# A minibinder against a DUF3108 protein, swap by swap

Our starting design was a 94-residue minibinder of four helices, seated against loops and neighbouring structure on a DUF3108 domain-containing protein from Bacteroidota. Every structure and binding effect described here was computed rather than measured.

The target: MRKLSLFLLFSSGLLFANAQLVEVETGGWTTIGKINRLGTTIAKMEYKTNGADTVYSLLMKDFTKQQEPNYFSISFSGTGNSFARFYTLFKSFFISENKSKNYMKTFRLGEYVINLQHTALIGAKAVRLSTRESYINLSEKDIDRIFGYR

The starting design: DEFVKEQLKLLKKIYEDAKRQLKEKGKEEYVPYAEKVANSLAKYIKENPEEFKKLVKKLAEEDDNEPEEVSRYIFQFMLEQAIRIGEQRMQQQQ

Predicted starting complex, target first:
């Protein structure tokens, strides 16, 4: 009972505390979601943390020049619940109230001005994401995979 | 063969959607280009079912995706390229 029991109780508390406090801040990027088509990366969402702050990076194949292996990216802070708000804006294009061809969203995300509008892929409804010089077309399934909801 | 049947059903669905979209955009003149590629794909799959199945399985593993989605993307891509070629050729003939 006496010395051994106290030691086990004390040791158990220390082990539990240590198991609870493994939080690793990384200098590297962690993948949230990725789309490959025919062995080619079409889009990839990543994040990295710096303390309480999260930075997201969305890499996308540039559809303006499909014959070239061109990519563009958008980086943005996680402040203001921006990741979830960005996802919600994308998904809004697939609810029945918003199927008008004139439904369009323009907003700033980080230093980028982003435009979302209805488009089509053959065999799927899609959203066109445009920046100043580049665009990509993404189906609802593509969007879900990019945001990690695969 | 069930694999061939399902692939041809999917290809037909995707081709019909491509045709509908072209008509809605006033681009019906490009439908023959999509039709030619759809027919060529159908013939290839009928004549080479095991080769196509192996390709789809390989790409599904590489893309970390379901085989059905890989087939869908192949058909989408091939039809998009066919329409793009038609657009380029007709613009050059202006």
């Amino acid at each position: 009972m006496r010395k051994l029991s106290l030691f086990l109780l004390f040791s158990s508390g220390l082990l539990f505390a240590n198991a609870q406090l493994v939080e690793v801040e990384t200098g590297g990027w962690t993948t949230i979601g990725k789309i490959n088509r025919l062995g080619t990366t079409i889009a990839k969402m990543e994040y990295k943390t710096n303390g309480a702050d999260t930075v997201y990076s969305l890499l996308m194949k540039d559809f303006t020049k499909q014959q070239e292996p061109n990519y563009f990216s958008i980086s943005f802070s996680g402040t203001g619940n921006s990741f979830a708000r960005f996802y919600t804006l994308f998904k809004s294009f697939f609810i029945s109230e918003n199927k008008s061809k004139n439904y369009m969203k323009t907003f700033r995300l980080g230093e980028y001005v982003i435009n979302l509008q209805h488009t089509a892929l053959i065999g799927a409804k899609a959203v066109r994401l445009s920046t100043r010089e580049s665009y990509i077309n993404l189906s609802e399934k593509d969007i879900d995979r990019i945001f990690g909801y695969r | 063969d069930e694999f061939v049947k399902e692939q041809l059903k999917l290809l037909k669905k995707i081709y019909e959607d491509a045709k509908r979209q072209l008509k809605e955009k006033g681009k019906e003149e490009y439908v023959p280009y999509a039709e030619k590629v759809a027919n060529s794909l159908a013939k290839y799959i009928k004549e080479n079912p095991e080769e196509f199945k192996k390709l789809v399985k390989k790409l599904a593993e590489e893309d970390d995706n379901e085989p059905e989605e890989v087939s869908r993307y192949i058909f989408q891509f091939m039809l998009e390229q066919a329409i793009r070629i038609g657009e380029q050729r007709m613009q050059q003939q202006q």

The binder's first and fourth helices gathered around target Ile122 and Gly123. Its third helix met another target loop, at Leu38 and Gly39, while binder Asp64, Asn65 and Glu69 faced a basic patch formed by target Lys141, Arg145 and Arg150. In each round, a script made swaps in the best design so far, which we'll call the template.

## 1. Q21I and Q88L

The opening round paired Q21I with Q88L, and predicted affinity went up. Binder Gln21, in the first helix, had hydrogen-bonded to the backbone of target Leu121. Isoleucine instead rested against target Ala120 and Ile122, suggesting that this nonpolar patch suited a hydrophobic partner. Binder Leu88 made no lasting contact, though its share was not isolated. Among shifts elsewhere, binder Glu69 gained a salt bridge to target Arg145. Both swaps entered the template.

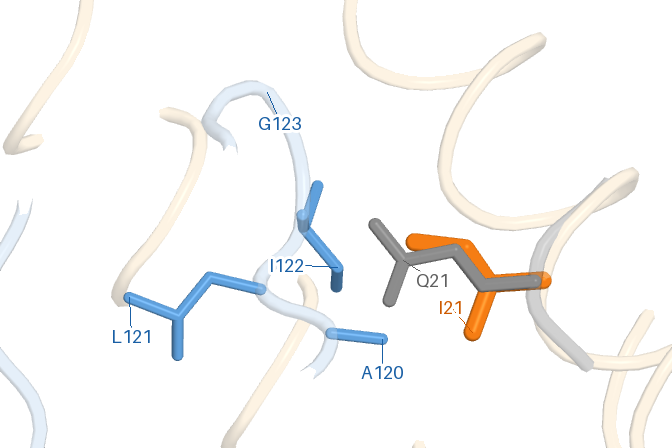
Q21I beside target Ala120 through Gly123, with the old side chain gray, the new one orange and target residues blue. Each close-up shows one of several predicted models, with close polar atoms joined by dashes; the text follows the consensus of the predictions, so the two can differ.

## 2. V70A and L88R

In the variant with V70A and L88R, both in the fourth helix, the modelled bond with the target was weaker than in the template. Binder Val70 had grazed target Leu38, whereas alanine fell short. Position 88 stayed out of steady contact. The smaller side chain may have loosened local packing, but the contacts explained little.

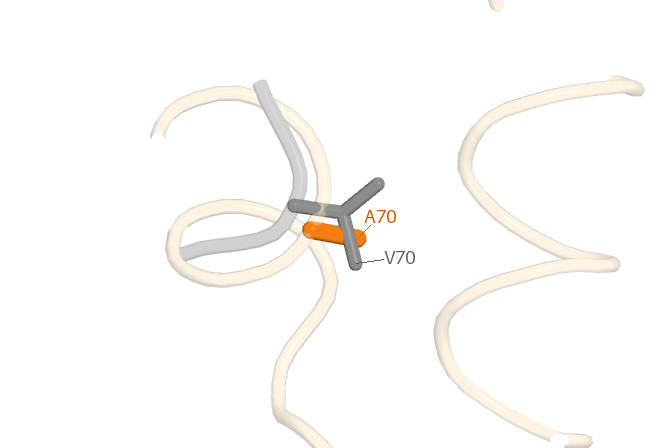
V70A, with no target residue near enough to be drawn.

## 3. D63V, N65S and R84K

With D63V, N65S and R84K, the binder's predicted affinity fell sharply, and it could no longer be placed reliably on the target. Binder Asp63, in the third helix, had hydrogen-bonded to the backbone of target Leu38 and Gly39, and binder Asn65 to that of target Asn36. Binder Arg84 had been peripheral. A valine side chain cannot accept hydrogen bonds, which made D63V a plausible but unproven cause.

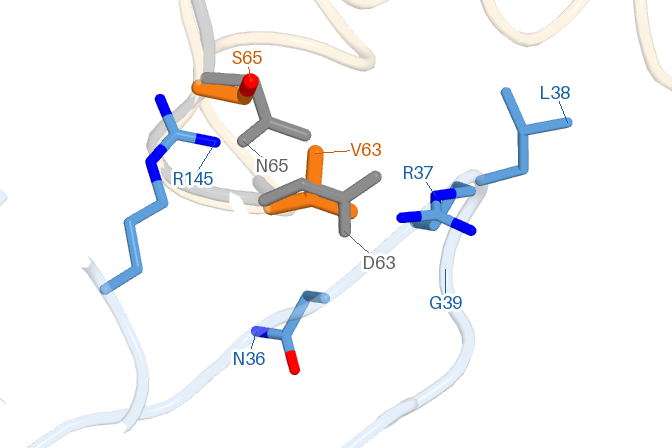
D63V and N65S laid onto the earlier pose, near target Asn36 through Gly39 and Arg145.

## 4. D17S and R72F

Next came D17S and R72F, and the affinity prediction moved up. Binder Ser17 preserved the aspartate's hydrogen bond to the backbone of target Gly123. From the fourth helix, binder Phe72 lay against that same glycine, which arginine had only skimmed. Glycine leaves its backbone open to a flat ring, so this packing may have helped, although the serine could also have contributed. Both swaps were carried forward.

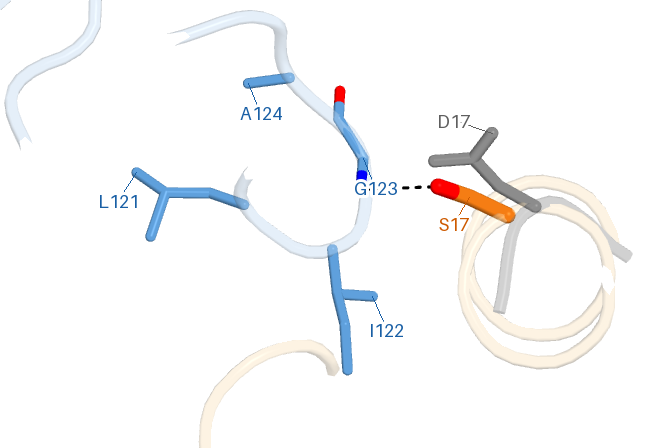
D17S beside target Leu121, Ile122, Gly123 and Ala124.

## 5. I21A and R84K

In the I21A and R84K variant, computed binding was weaker than in the template. Binder Ala21 no longer reached target Ala120 and Ile122, and binder Lys84 lost the arginine's faint contact with target Gln67. The missing hydrophobic packing seemed the likelier cause, in keeping with the first round.

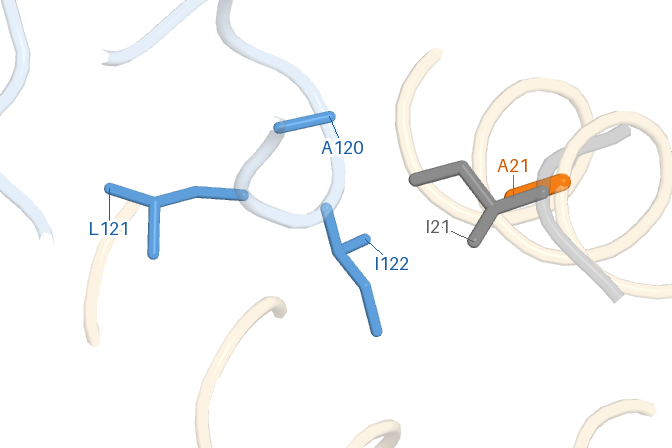
I21A beside target Ala120, Leu121 and Ile122.

## 6. I14D, I21R and N65Q

With I14D, I21R and N65Q, expected affinity dropped steeply, and no dependable pose emerged. Binder Ile14 had brushed target Ile122 and binder Ile21 had leaned on it, so two charges arrived beside a hydrophobic patch. Lengthening binder Asn65 could also have disturbed its hydrogen bonds to target Asn36 and Arg145. Any of the three might have been responsible.

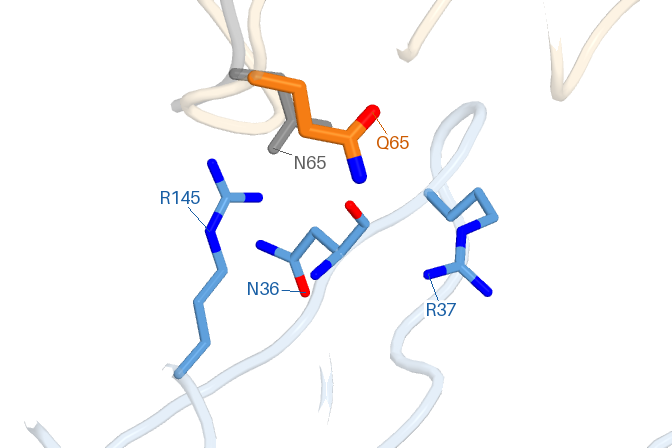
N65Q laid onto the earlier pose, near target Asn36, Arg37 and Arg145.

## 7. E69K and F77E

This round combined E69K and F77E in the fourth helix, and predicted affinity went far down. Binder Glu69 had formed salt bridges with target Lys141 and Arg145. Lysine lost both, presumably repelled by their like charge. Binder Glu77 still met target Leu38, but offered that greasy side chain a carboxylate in place of an aromatic ring. Either mismatch could have been costly.

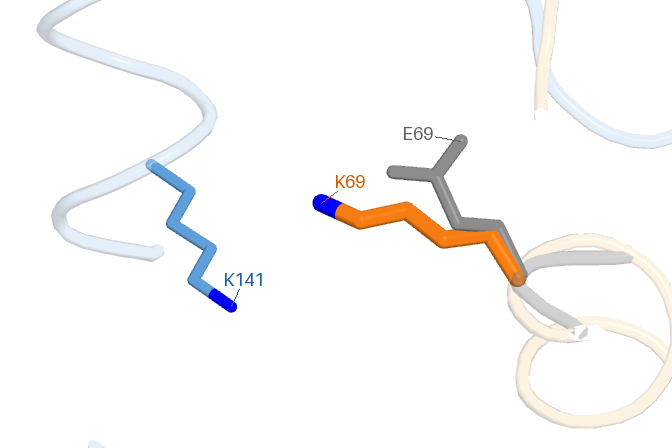
E69K near target Lys141, with the old binder laid onto the new pose.

## 8. F72Y and I83W

In the F72Y and I83W variant, the modelled hold on the target was weaker than the template's. Yet binder Tyr72 stayed against target Gly123 and added a hydrogen bond to the backbone of target Ile122. Binder Trp83 also engaged that isoleucine more fully than its predecessor, while binder Gln76 lost its packing there. Crowding was one possible reading, and the added contacts were not enough.

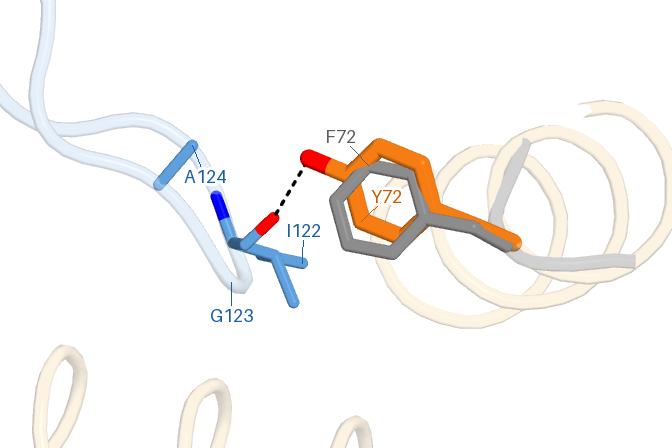
F72Y beside target Ile122, Gly123 and Ala124.

## 9. A18S and I74L

With A18S and I74L, the binder's computed affinity fell. Binder Ser18 sat against target Ile122 as alanine had, but brought a hydroxyl to a nonpolar contact, perhaps at the cost of shedding water. Binder position 74 still only grazed target Leu38, while neighbouring Tyr73 lost its packing on that leucine. New contacts from binder Asp63 and Asp64 evidently did not compensate.

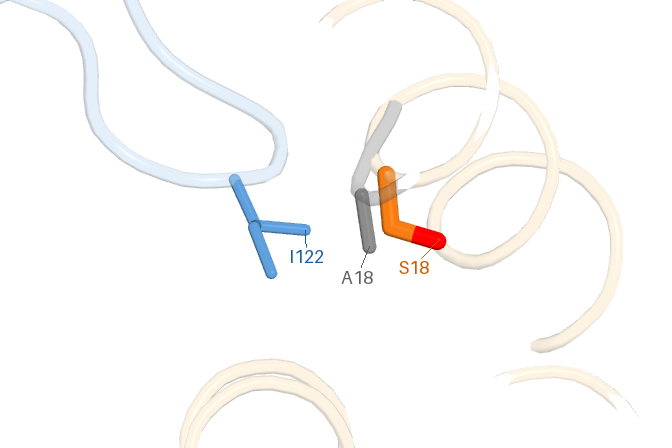
A18S beside target Ile122.

## 10. A18F, Y73V and E80I

For A18F, Y73V and E80I together, the affinity prediction was sharply down, leaving no trustworthy pose to inspect. In the template, binder Ala18 and Glu80 had both pressed against target Ile122, and binder Tyr73 had covered target Arg37 and Leu38. Phenylalanine may have overfilled the alanine's space, or valine left too little cover, but the three effects could not be separated.

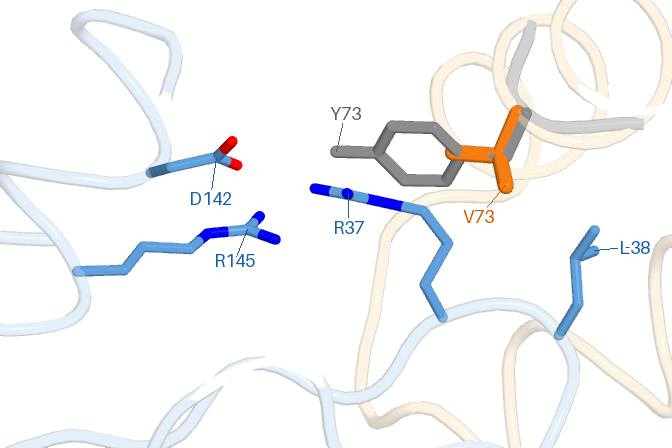
Y73V laid onto the earlier pose, near target Arg37, Leu38, Asp142 and Arg145.

## 11. A18S and I74M

In the A18S and I74M variant, predicted binding was much weaker than in the template. Binder Ser18 and Ile21 both lost their packing against target Ile122, the serine merely brushing target Gly123. Notice that only binder position 74 differed from round 9. Methionine, like isoleucine and leucine, scarcely reached target Leu38, so its extra cost may have come indirectly, through the arrangement of the binder's helices.

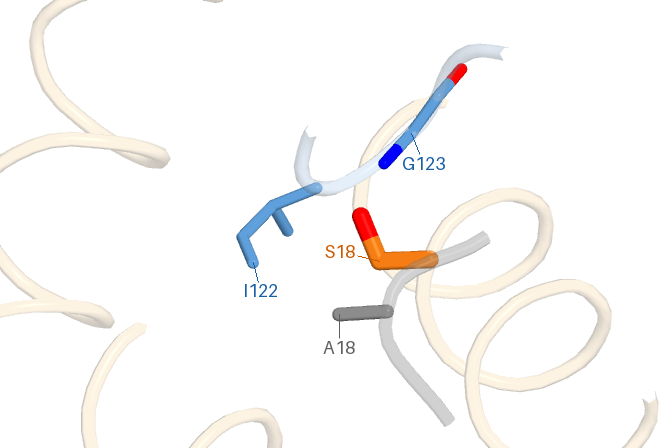
A18S near target Ile122 and Gly123, with the old binder laid onto the new pose.

## 12. N65D and I83V

With N65D and I83V, expected affinity fell. Asn65, in a binder loop, had hydrogen-bonded to target Arg145 and the backbone of target Asn36. Aspartate traded these for a salt bridge to that arginine, while binder Glu69 lost its own, as though the two acids competed. Binder Val83 also gave up a light touch on target Ile122.

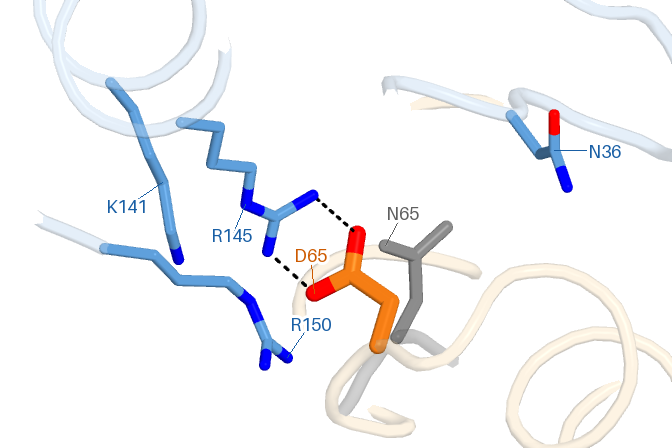
N65D among target Asn36, Lys141, Arg145 and Arg150.

## 13. I14L, L59M and Q92A

Then came I14L, L59M and Q92A, and predicted affinity went up. Binder Leu14 settled against target Ile122 and Gly123, where isoleucine had made only glancing contact. Binder Ser17 and Leu79 also gained packing on target Ile122, although binder Gln76 lost it. Binder Met59 kept the leucine's contact with target Leu38, and binder position 92 stayed off the interface. A closer fit around target Ile122 seemed the best explanation, though no swap was tested alone. All three joined the template.

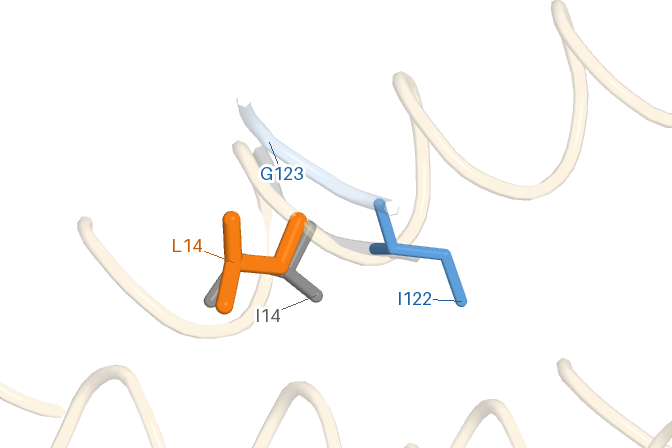
I14L beside target Ile122 and Gly123.

## 14. S40A and P67E

In the S40A and P67E variant, the modelled bond was about as strong as in the template. Neither binder position, in the second and fourth helices respectively, made lasting contact with the target before or after, which fitted the result. The template stayed unchanged.

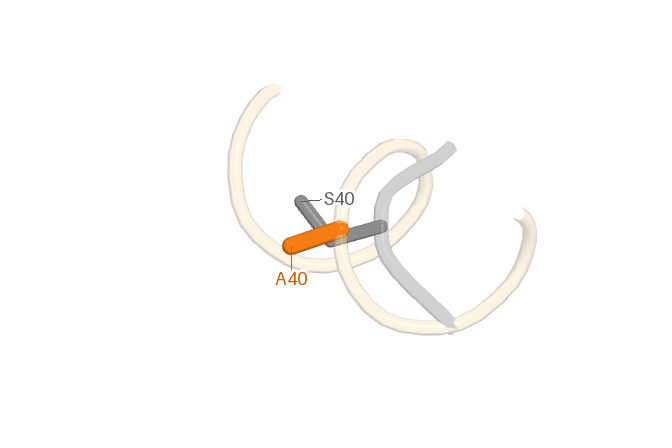
S40A, with no target residue close enough to appear.

## 15. E29Q and Y73D

With E29Q and Y73D, the binder's predicted affinity fell. Binder position 29 remained out of steady contact. Binder Asp73 still lay against target Arg37 and Leu38, and even gained a salt bridge to the arginine. That charge pair may have been poor compensation for the tyrosine's broad ring.

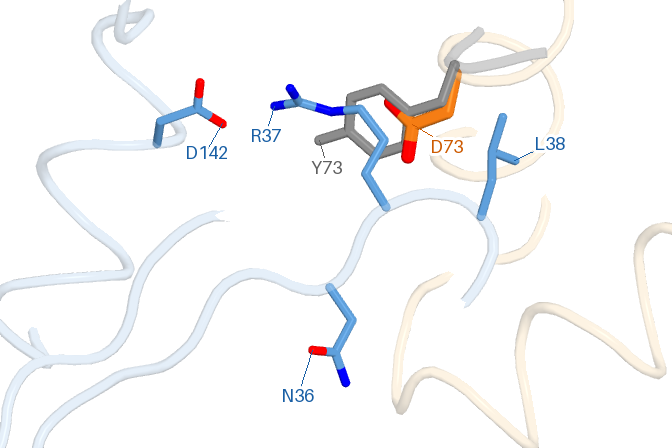
Y73D among target Asn36, Arg37, Leu38 and Asp142.

## What the target asked of a binder

The best design was the template from round 13, carrying I14L, D17S, Q21I, L59M, R72F, Q88L and Q92A. Its predicted binding was far better than at the start, and its interface was modelled with confidence.

Its sequence: DEFVKEQLKLLKKLYESAKRILKEKGKEEYVPYAEKVANSLAKYIKENPEEFKKLVKKMAEEDDNEPEEVSFYIFQFMLEQAIRIGELRMQAQQ

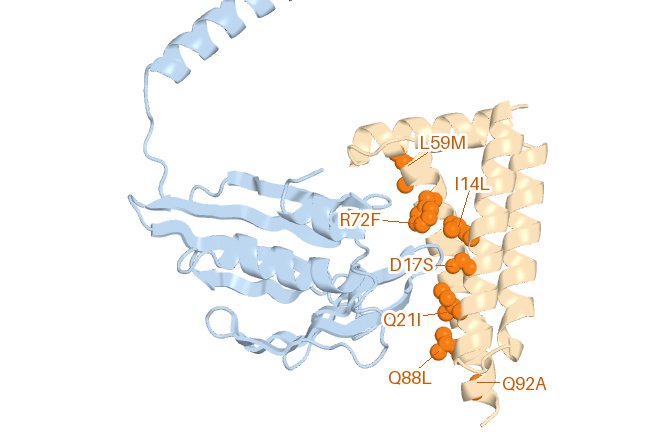
The final complex, with the target pale blue, the binder pale orange and side chains that differ from the start as orange spheres.

Because swaps always came in groups, our lessons remained inferences. Around target Ile122 and Gly123, the predictions favored a snug, largely nonpolar enclosure: binder Leu14, Ile21 and Leu79 for aliphatic packing, a small Ala18 and an aromatic Phe72, with Glu80 alongside and Ser17 and Gln76 hydrogen-bonding to the target backbone.

Around target Leu38, they favored hydrophobic cover from binder Met59, Tyr73 and Phe77, with binder Asp63 and Asn65 supplying short polar side chains to bond with the nearby backbone. Opposite target Lys141 and Arg145, they favored keeping the binder's acidic Glu69 and Asp64.

The predictions argued against putting charge on the nonpolar contacts, reversing the charge at binder position 69, shrinking positions 21 or 73, or enlarging position 18. They favored preserving close packing and existing backbone hydrogen bonds over trading them for a new polar contact.